Side-chain swaps in a minibinder against bacterial regulatory protein RecX

Target sequence: MAQQTCLDYALHYISRYPKTESELKIKLMQKGYFSNDIEKAMNILKEKKFLSDELFVESYVRSELMNKGKPPIAIIKKLQEKGADKHLIMKIIKQNEEDVNSGVRERIKKEIASYKKRGEEGFDIIQKLMRKGYRLGDIKDVINNK

Starting binder sequence: MPGFSLDGLSPSERRHMRKAIALARAGDLEAALAEIREGERRPDASPLMHYRAAGLRRLVKEERRERERRR

Folding the sequences together gives this model.
């Protein structure tokens, strides 16, 4: 039975697993497709809006930062590791700035309460939150009742 | 709105998306955006749900901008 074309494989794959352009390219290379076939397939998928780093970054930001309040520095780094452009990441975060800040601050509040319940105080809590990747400004805003 | 694929989504994910699409078609763009957000906030929301939601949200916001331009 003949193997799928690069385009058919790529379309089938991303219809189940949202990926960045970089992640899809790596997957197609691992499957053994030639470079020019990969480029052609990816250009078609982008033109038809099946592949979009903007949609990927937005979905990731809303899930990890807004809804879960995960540490922003770690999430930005993870998106860059996935191949997303830093300017795009920062644009999407700014477009959602109020909801992102609210989600992150709510998570920081829960983390601080948990640390305090375990008997931890002050600077140790701040250091632990910064080690997780929360920004000092966000931590201070929560501590100062912002 | 153009046809929007719901393939691969769970039944609950599809219900949220269908409701959001219906709200948008009825012109209630803010309710459509709220419904998309509710679908994403579910603890069982899949990565595909978040991706489809991002796409739908952009279409709804573009329609909102077009309405503002016409006024």
């Amino acid at each position: 039975m003949a193997q799928q074309t690069c385009l058919d494989y790529a379309l089938h794959y991303i219809s189940r697993y949202p990926k960045t352009e970089s992640e899809l390219k790596i997957k197609l290379m691992q499957k053994g497709y030639f470079s020019n076939d990969i480029e052609k397939a990816m250009n078609i998928l982008k033109e038809k809006k099946f592949l979009s780093d903007e949609l990927f970054v937005e979905s990731y930001v809303r899930s990890e930062l807004m809804n879960k309040g995960k540490p922003p520095i770690a999430i930005i780094k993870k998106l860059q590791e996935k191949g997303a452009d830093k300017h795009l990441i920062m644009k999407i975060i700014k477009q959602n700035e109020e909801d992102v800040n609210s989600g992150v601050r709510e998570r920081i509040k829960k983390e601080i309460a948990s640390y305090k319940k375990r008997g931890e105080e002050g600077f140790d809590i701040i250091q632990k939150l910064m080690r997780k990747g929360y920004r000092l400004g966000d931590i201070k805003d929560v501590i100062n009742n912002k | 709105m153009p046809g929007f694929s719901l393939d691969g989504l769970s039944p609950s994910e599809r219900r949220h998306m269908r409701k959001a699409i219906a709200l948008a078609r009825a012109g209630d763009l803010e309710a459509a955006l709220a419904e998309i957000r509710e679908g994403e906030r579910r603890p069982d929301a899949s990565p595909l749900m978040h991706y489809r939601a991002a796409g739908l949200r952009r279409l709804v916001k573009e329609e909102r901008r077009e309405r503002e331009r016409r006024r």

The site on RecX was mostly helical. It included the nonpolar residues L11, I14, P18, F50, L55, F56 and M66, the acidic E54, E58 and D99, and the basic R16, K49 and R62. The 71-residue binder met it chiefly through its second and third helices. All structures and binding outcomes here were computed, not measured. Each round applied a swap to the template, the best design up to that point.

Round 1 tested R57→E in helix 3, where the arginine formed a salt bridge with target E58 and lay against the like-charged target R62. The variant was predicted to bind about as strongly as the template, which was retained. The glutamate bridged to R62 and sat near E58, so attraction and repulsion had apparently just traded places.

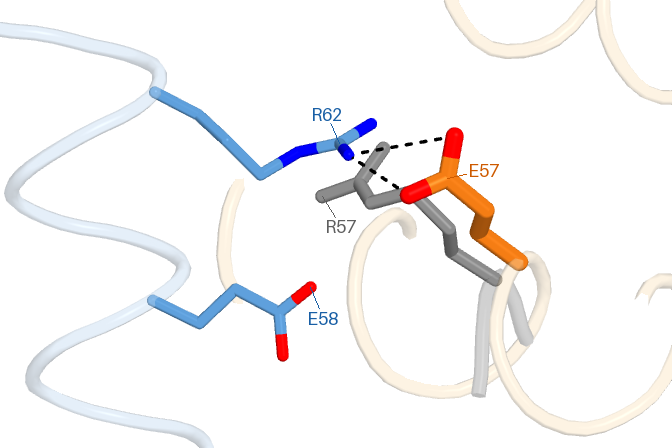
R57→E with target E58 and R62, showing the old side chain in gray, the new one in orange and target residues in blue. Each close-up shows one of several predicted models, with close polar atoms joined by dashes; only those that persist from model to model count as bonds in the text.

Round 2 made the neighboring swap R58→E. This arginine rested on target E54 and L55 and paired with the charge of E54. Predicted binding fell sharply, and the swap was dropped. The variant could not be placed reliably on RecX, probably because a salt bridge had given way to repulsion from an acidic patch.

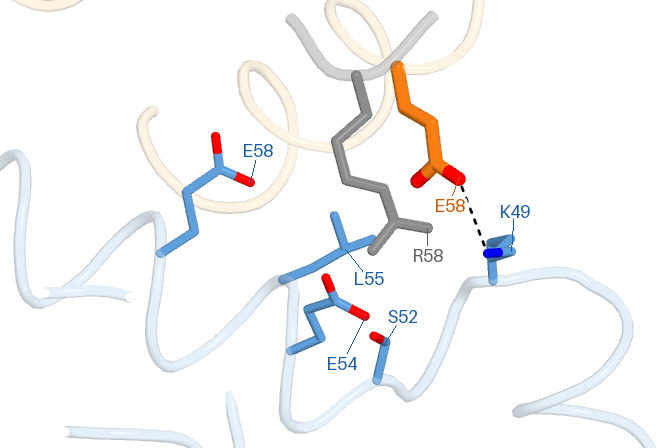
R58→E with target K49, S52, E54, L55 and E58.

Round 3 introduced R37→E in helix 2, replacing a residue that bridged to target D99 and lay near target R62. Variant and template were computed to be roughly equivalent, so the template stayed. The glutamate made no lasting target contact. Losing an attraction and a repulsion together may have left little net change.

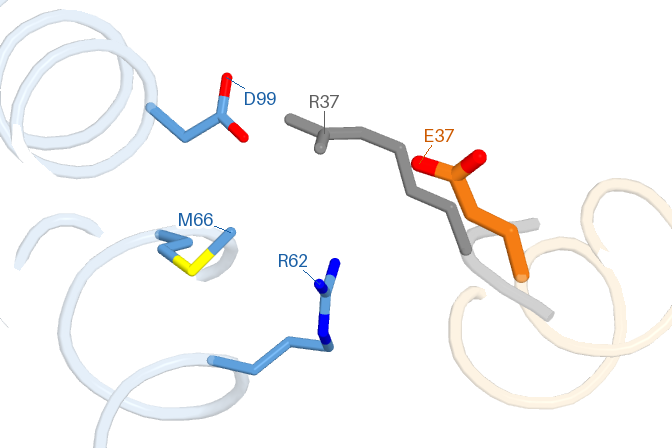
R37→E with target R62, M66 and D99.

Round 4 evaluated S5→P in the N-terminal loop, where the serine had no stable contact with RecX. The result was a tighter predicted binder, which became the template. The proline had no stable contact either, leaving the gain unexplained by the interface. Proline restricts the backbone and may have steadied the loop.

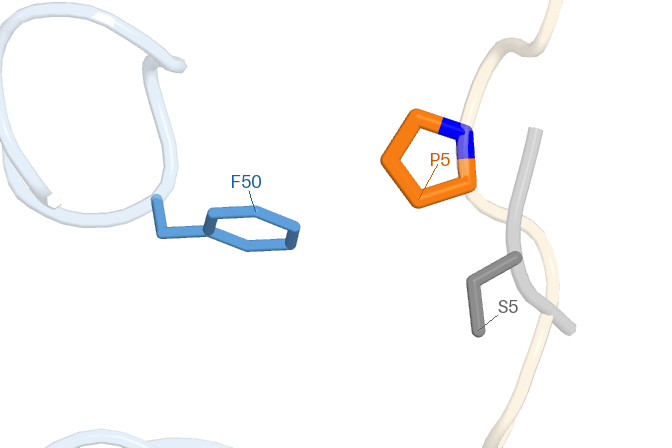
S5→P with target F50.

Round 5 examined A53→L, at a helix 3 position without persistent target contact. The swap helped predicted binding and was carried forward. The leucine also stayed off the target, but binder R37 and E40 now packed against target M66. Binder A54 shifted from target E58 to S59, which binder H50 no longer touched. The larger side chain may have acted indirectly by adjusting how the helices sat.

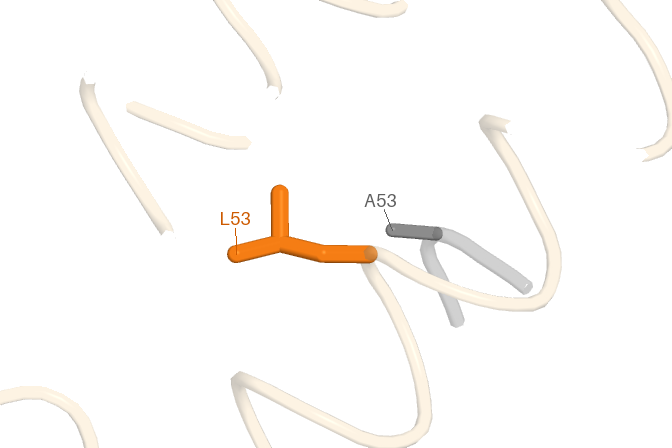
A53→L, with no target residue near enough to be drawn.

Round 6 tested Y51→A in helix 3. The tyrosine lay against target P18, L55 and F56 and hydrogen-bonded to the backbone of target F50 and S52. Modelled binding was far weaker than in the template, and the swap was discarded. No dependable pose emerged. A methyl group presumably could neither fill the nonpolar pocket nor reach the backbone.

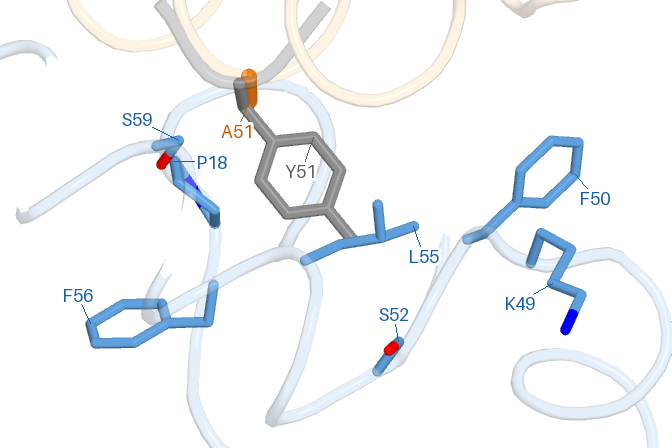
Y51→A with target P18, K49, F50, S52, L55, F56 and S59.

Round 7 introduced L48→P near the start of helix 3, where the leucine by then touched target S15, R16 and P18. Predicted binding went up, and this variant became the template. The proline kept the R16 and P18 contacts. Binder P5 reached target L11, while binder Y51 added packing on target F50 and a hydrogen bond to the target K49 backbone. Proline is often well accommodated in a helix's first turn, and its compact ring may have let the binder seat more closely.

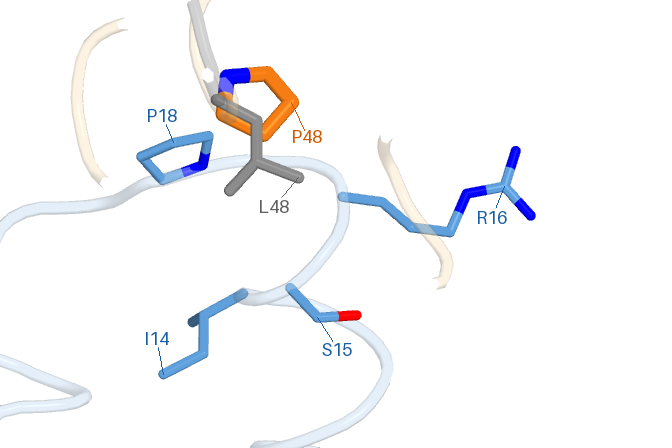
L48→P with target I14, S15, R16 and P18.

Round 8 tried R37→N. The binder arginine, still near target R62, now rested on target M66 and hydrogen-bonded to N67. The variant was computed to be on a par with the template and was not adopted. The asparagine had no lasting contact, binder E40 packed onto target R62, and binder R57 lost its bridge to target E58. As in round 3, R37 appeared dispensable.

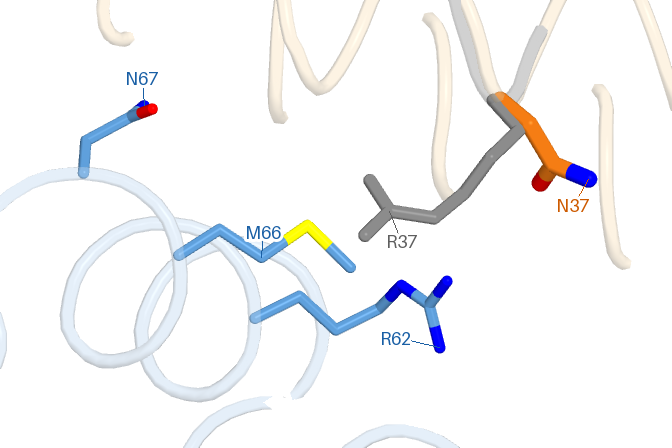
R37→N with target R62, M66 and N67.

Round 9 evaluated G3→I, at a loop position that only grazed target F50. The variant was predicted to bind about as tightly as the template, which remained in place. The isoleucine also just brushed F50. Binder P2 and P5 gained packing on F50, but P5 left target L11 and binder Y51 lost its bond to target K49. The loop seemed to rearrange without net benefit.

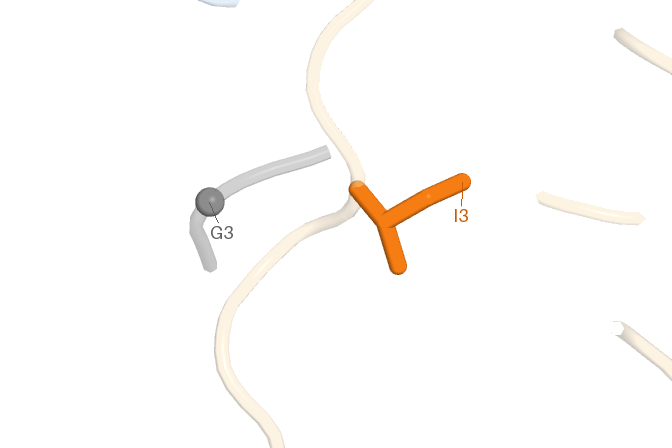
G3→I, with the old binder laid onto the new pose and no target residue near enough to be drawn.

Round 10 examined Y51→L. The tyrosine now packed on target P18, F50, L55 and F56 and bonded to the backbone of target K49, F50 and S52. The swap hurt predicted binding and was rejected. Leucine touched target P18, L55 and S59, but lost the aromatic neighbors and the hydrogen bonds. Its nonpolar bulk probably preserved a pose that alanine could not, while replacing only part of what tyrosine supplied.

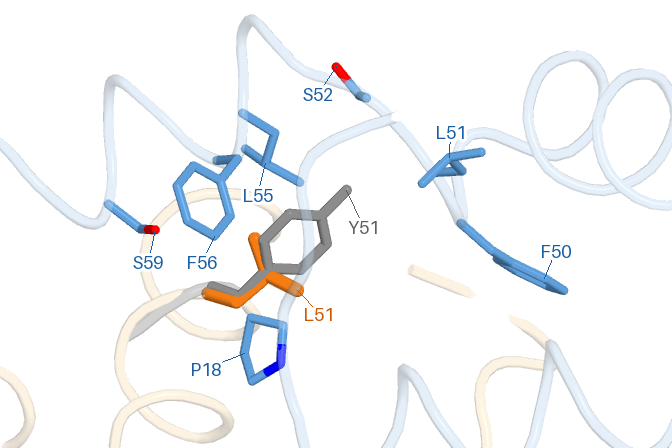
Y51→L with target P18, F50, L51, S52, L55, F56 and S59.

Round 11 tested R58→K, where the arginine lay on target E54 and L55 and now bridged to both target E54 and E58. Modelled binding was about as strong as in the template, which was kept. Lysine held the E54 bridge and the L55 contact, though not the E58 bridge, and binder A54 gained contact with E58. Together with round 2, this suggested that positive charge mattered more than arginine's particular shape.

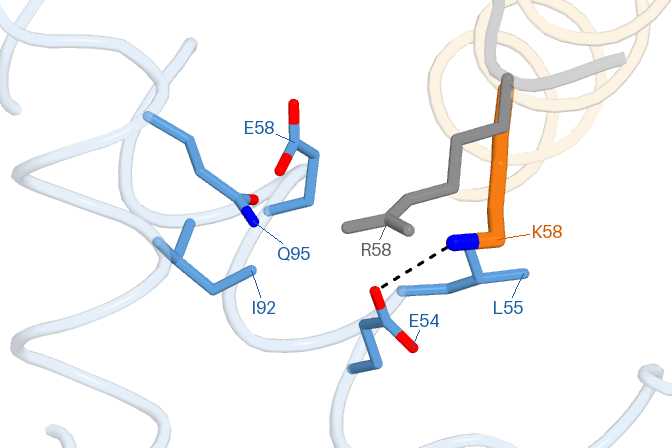
R58→K with target E54, L55, E58, I92 and Q95.

Round 12 introduced Y51→T, replacing the ring that sat among target P18, F50, L55 and F56 and the hydroxyl beside the target backbone. Predicted binding dropped steeply, and the template stood. The complex had no trustworthy pose. Threonine has a hydroxyl, but was likely too short to deliver it or to fill the pocket, and its branching also suits helices poorly.

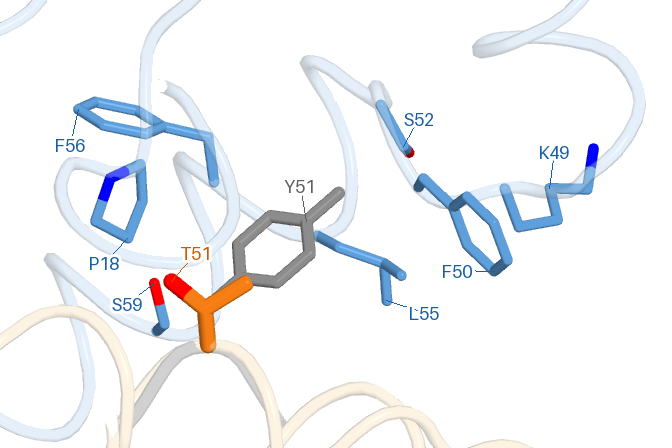
Y51→T, with the variant laid onto the earlier design's pose, beside target P18, K49, F50, S52, L55, F56 and S59.

Round 13 tried F4→M in the N-terminal loop, where the phenylalanine contacted target L11, I14, S15 and F50. The two designs were computed to be comparable, and the swap was not retained. Methionine kept I14 and F50, while the bond from binder Y51 to target K49 disappeared. A flexible nonpolar chain apparently covered enough of this patch.

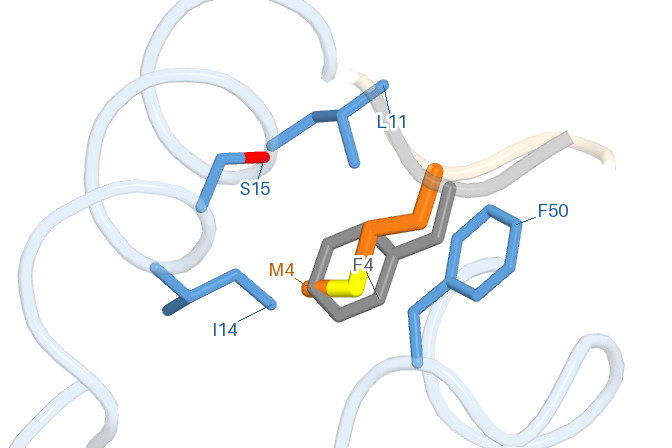
F4→M with target L11, I14, S15 and F50.

Round 14 evaluated G8→A, at a loop position only glancing off target S15 and R16. The resulting binder was predicted to be about as tight as the template and did not replace it. The alanine packed on R16, binder R37 regained its bridge to target D99, and binder Y51 again lost its bond to target K49. These small changes may have offset one another.

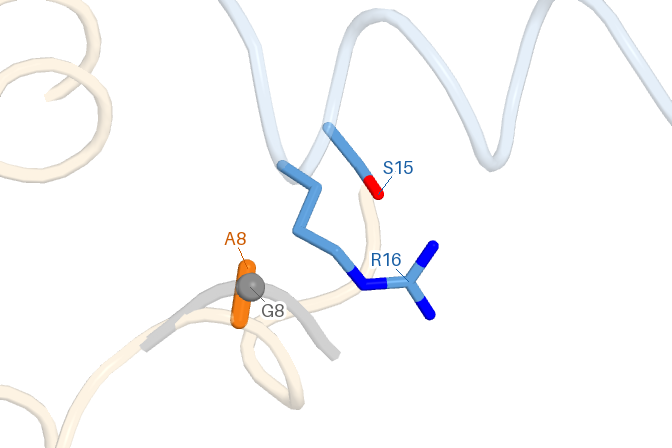
G8→A with target S15 and R16.

Round 15 examined P47→D at the start of helix 3, where the proline rested on target P18. The swap neither helped nor hurt predicted binding appreciably and was set aside. Aspartate still touched P18, binder D7 gained a hydrogen bond to target S15, and binder Y51 lost the one to target K49. Both proline and aspartate suit helix starts, which may explain the tolerance.

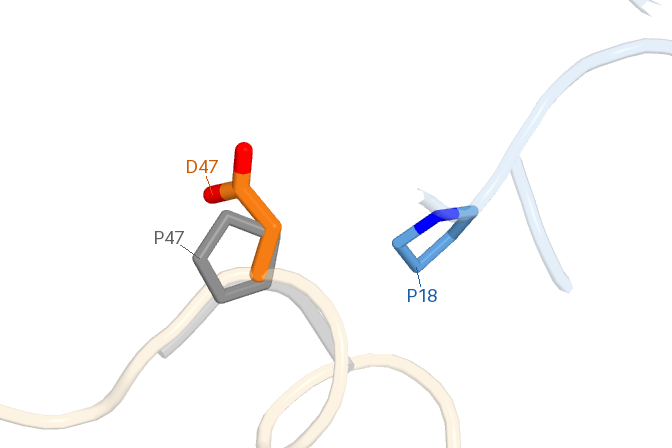
P47→D with target P18.

Round 16 tested R57→W, replacing the arginine that bridged to target E58 and lay along target R62. Modelled binding was weaker than in the template, and the swap was dropped. Tryptophan packed on both residues without a salt bridge. Binder R37 and E40 lost target M66, and binder P47 lost target P18. Since either charge had been tolerated here, the bulky neutral ring probably cost an ion pair and displaced nearby packing.

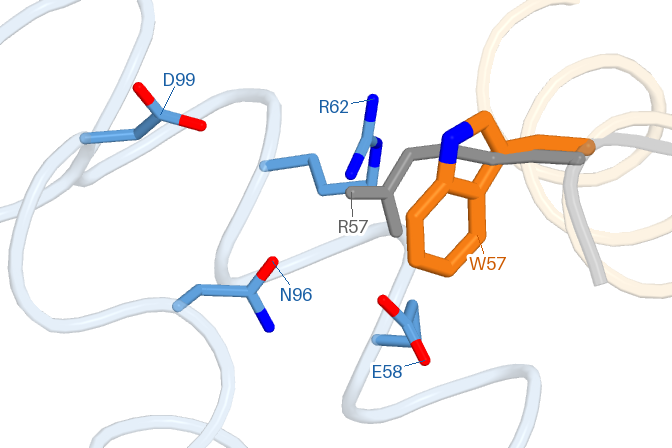
R57→W with target E58, R62, N96 and D99.

The best design overall came from round 7 and carried S5→P/L48→P/A53→L. It was predicted to bind far better than the starting design, with a confidently modelled interface.

Final binder sequence: MPGFPLDGLSPSERRHMRKAIALARAGDLEAALAEIREGERRPDASPPMHYRLAGLRRLVKEERRERERRR

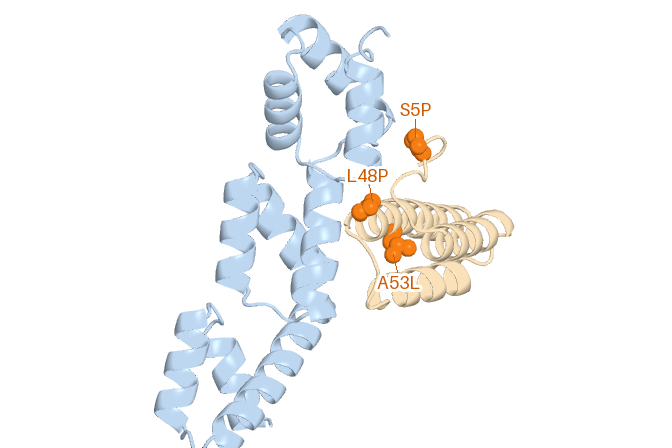
The final complex, with the target in pale blue, the binder in pale orange and side chains that differ from the start as orange spheres.

The predictions favored an interface centered on binder positions 51 and 58. Position 51 was best served by tyrosine, with its ring among target P18, F50, L55 and F56 and hydrogen bonds to the backbone of target F50 and S52. The further bond to target K49 appeared expendable. Position 58 called for a long positive side chain, arginine or lysine, lying over target L55 and pairing with target E54. Position 57 accepted either charge between target E58 and R62.

Around this center, the models favored proline at binder positions 5 and 48 and leucine at 53, probably for their effects on binder shape and seating. Phenylalanine or methionine at position 4 covered target I14 and F50, and positions 3, 8, 37 and 47 tolerated the swaps tried. The predictions argued against shrinking binder Y51, placing an acid at position 58, or putting tryptophan at position 57.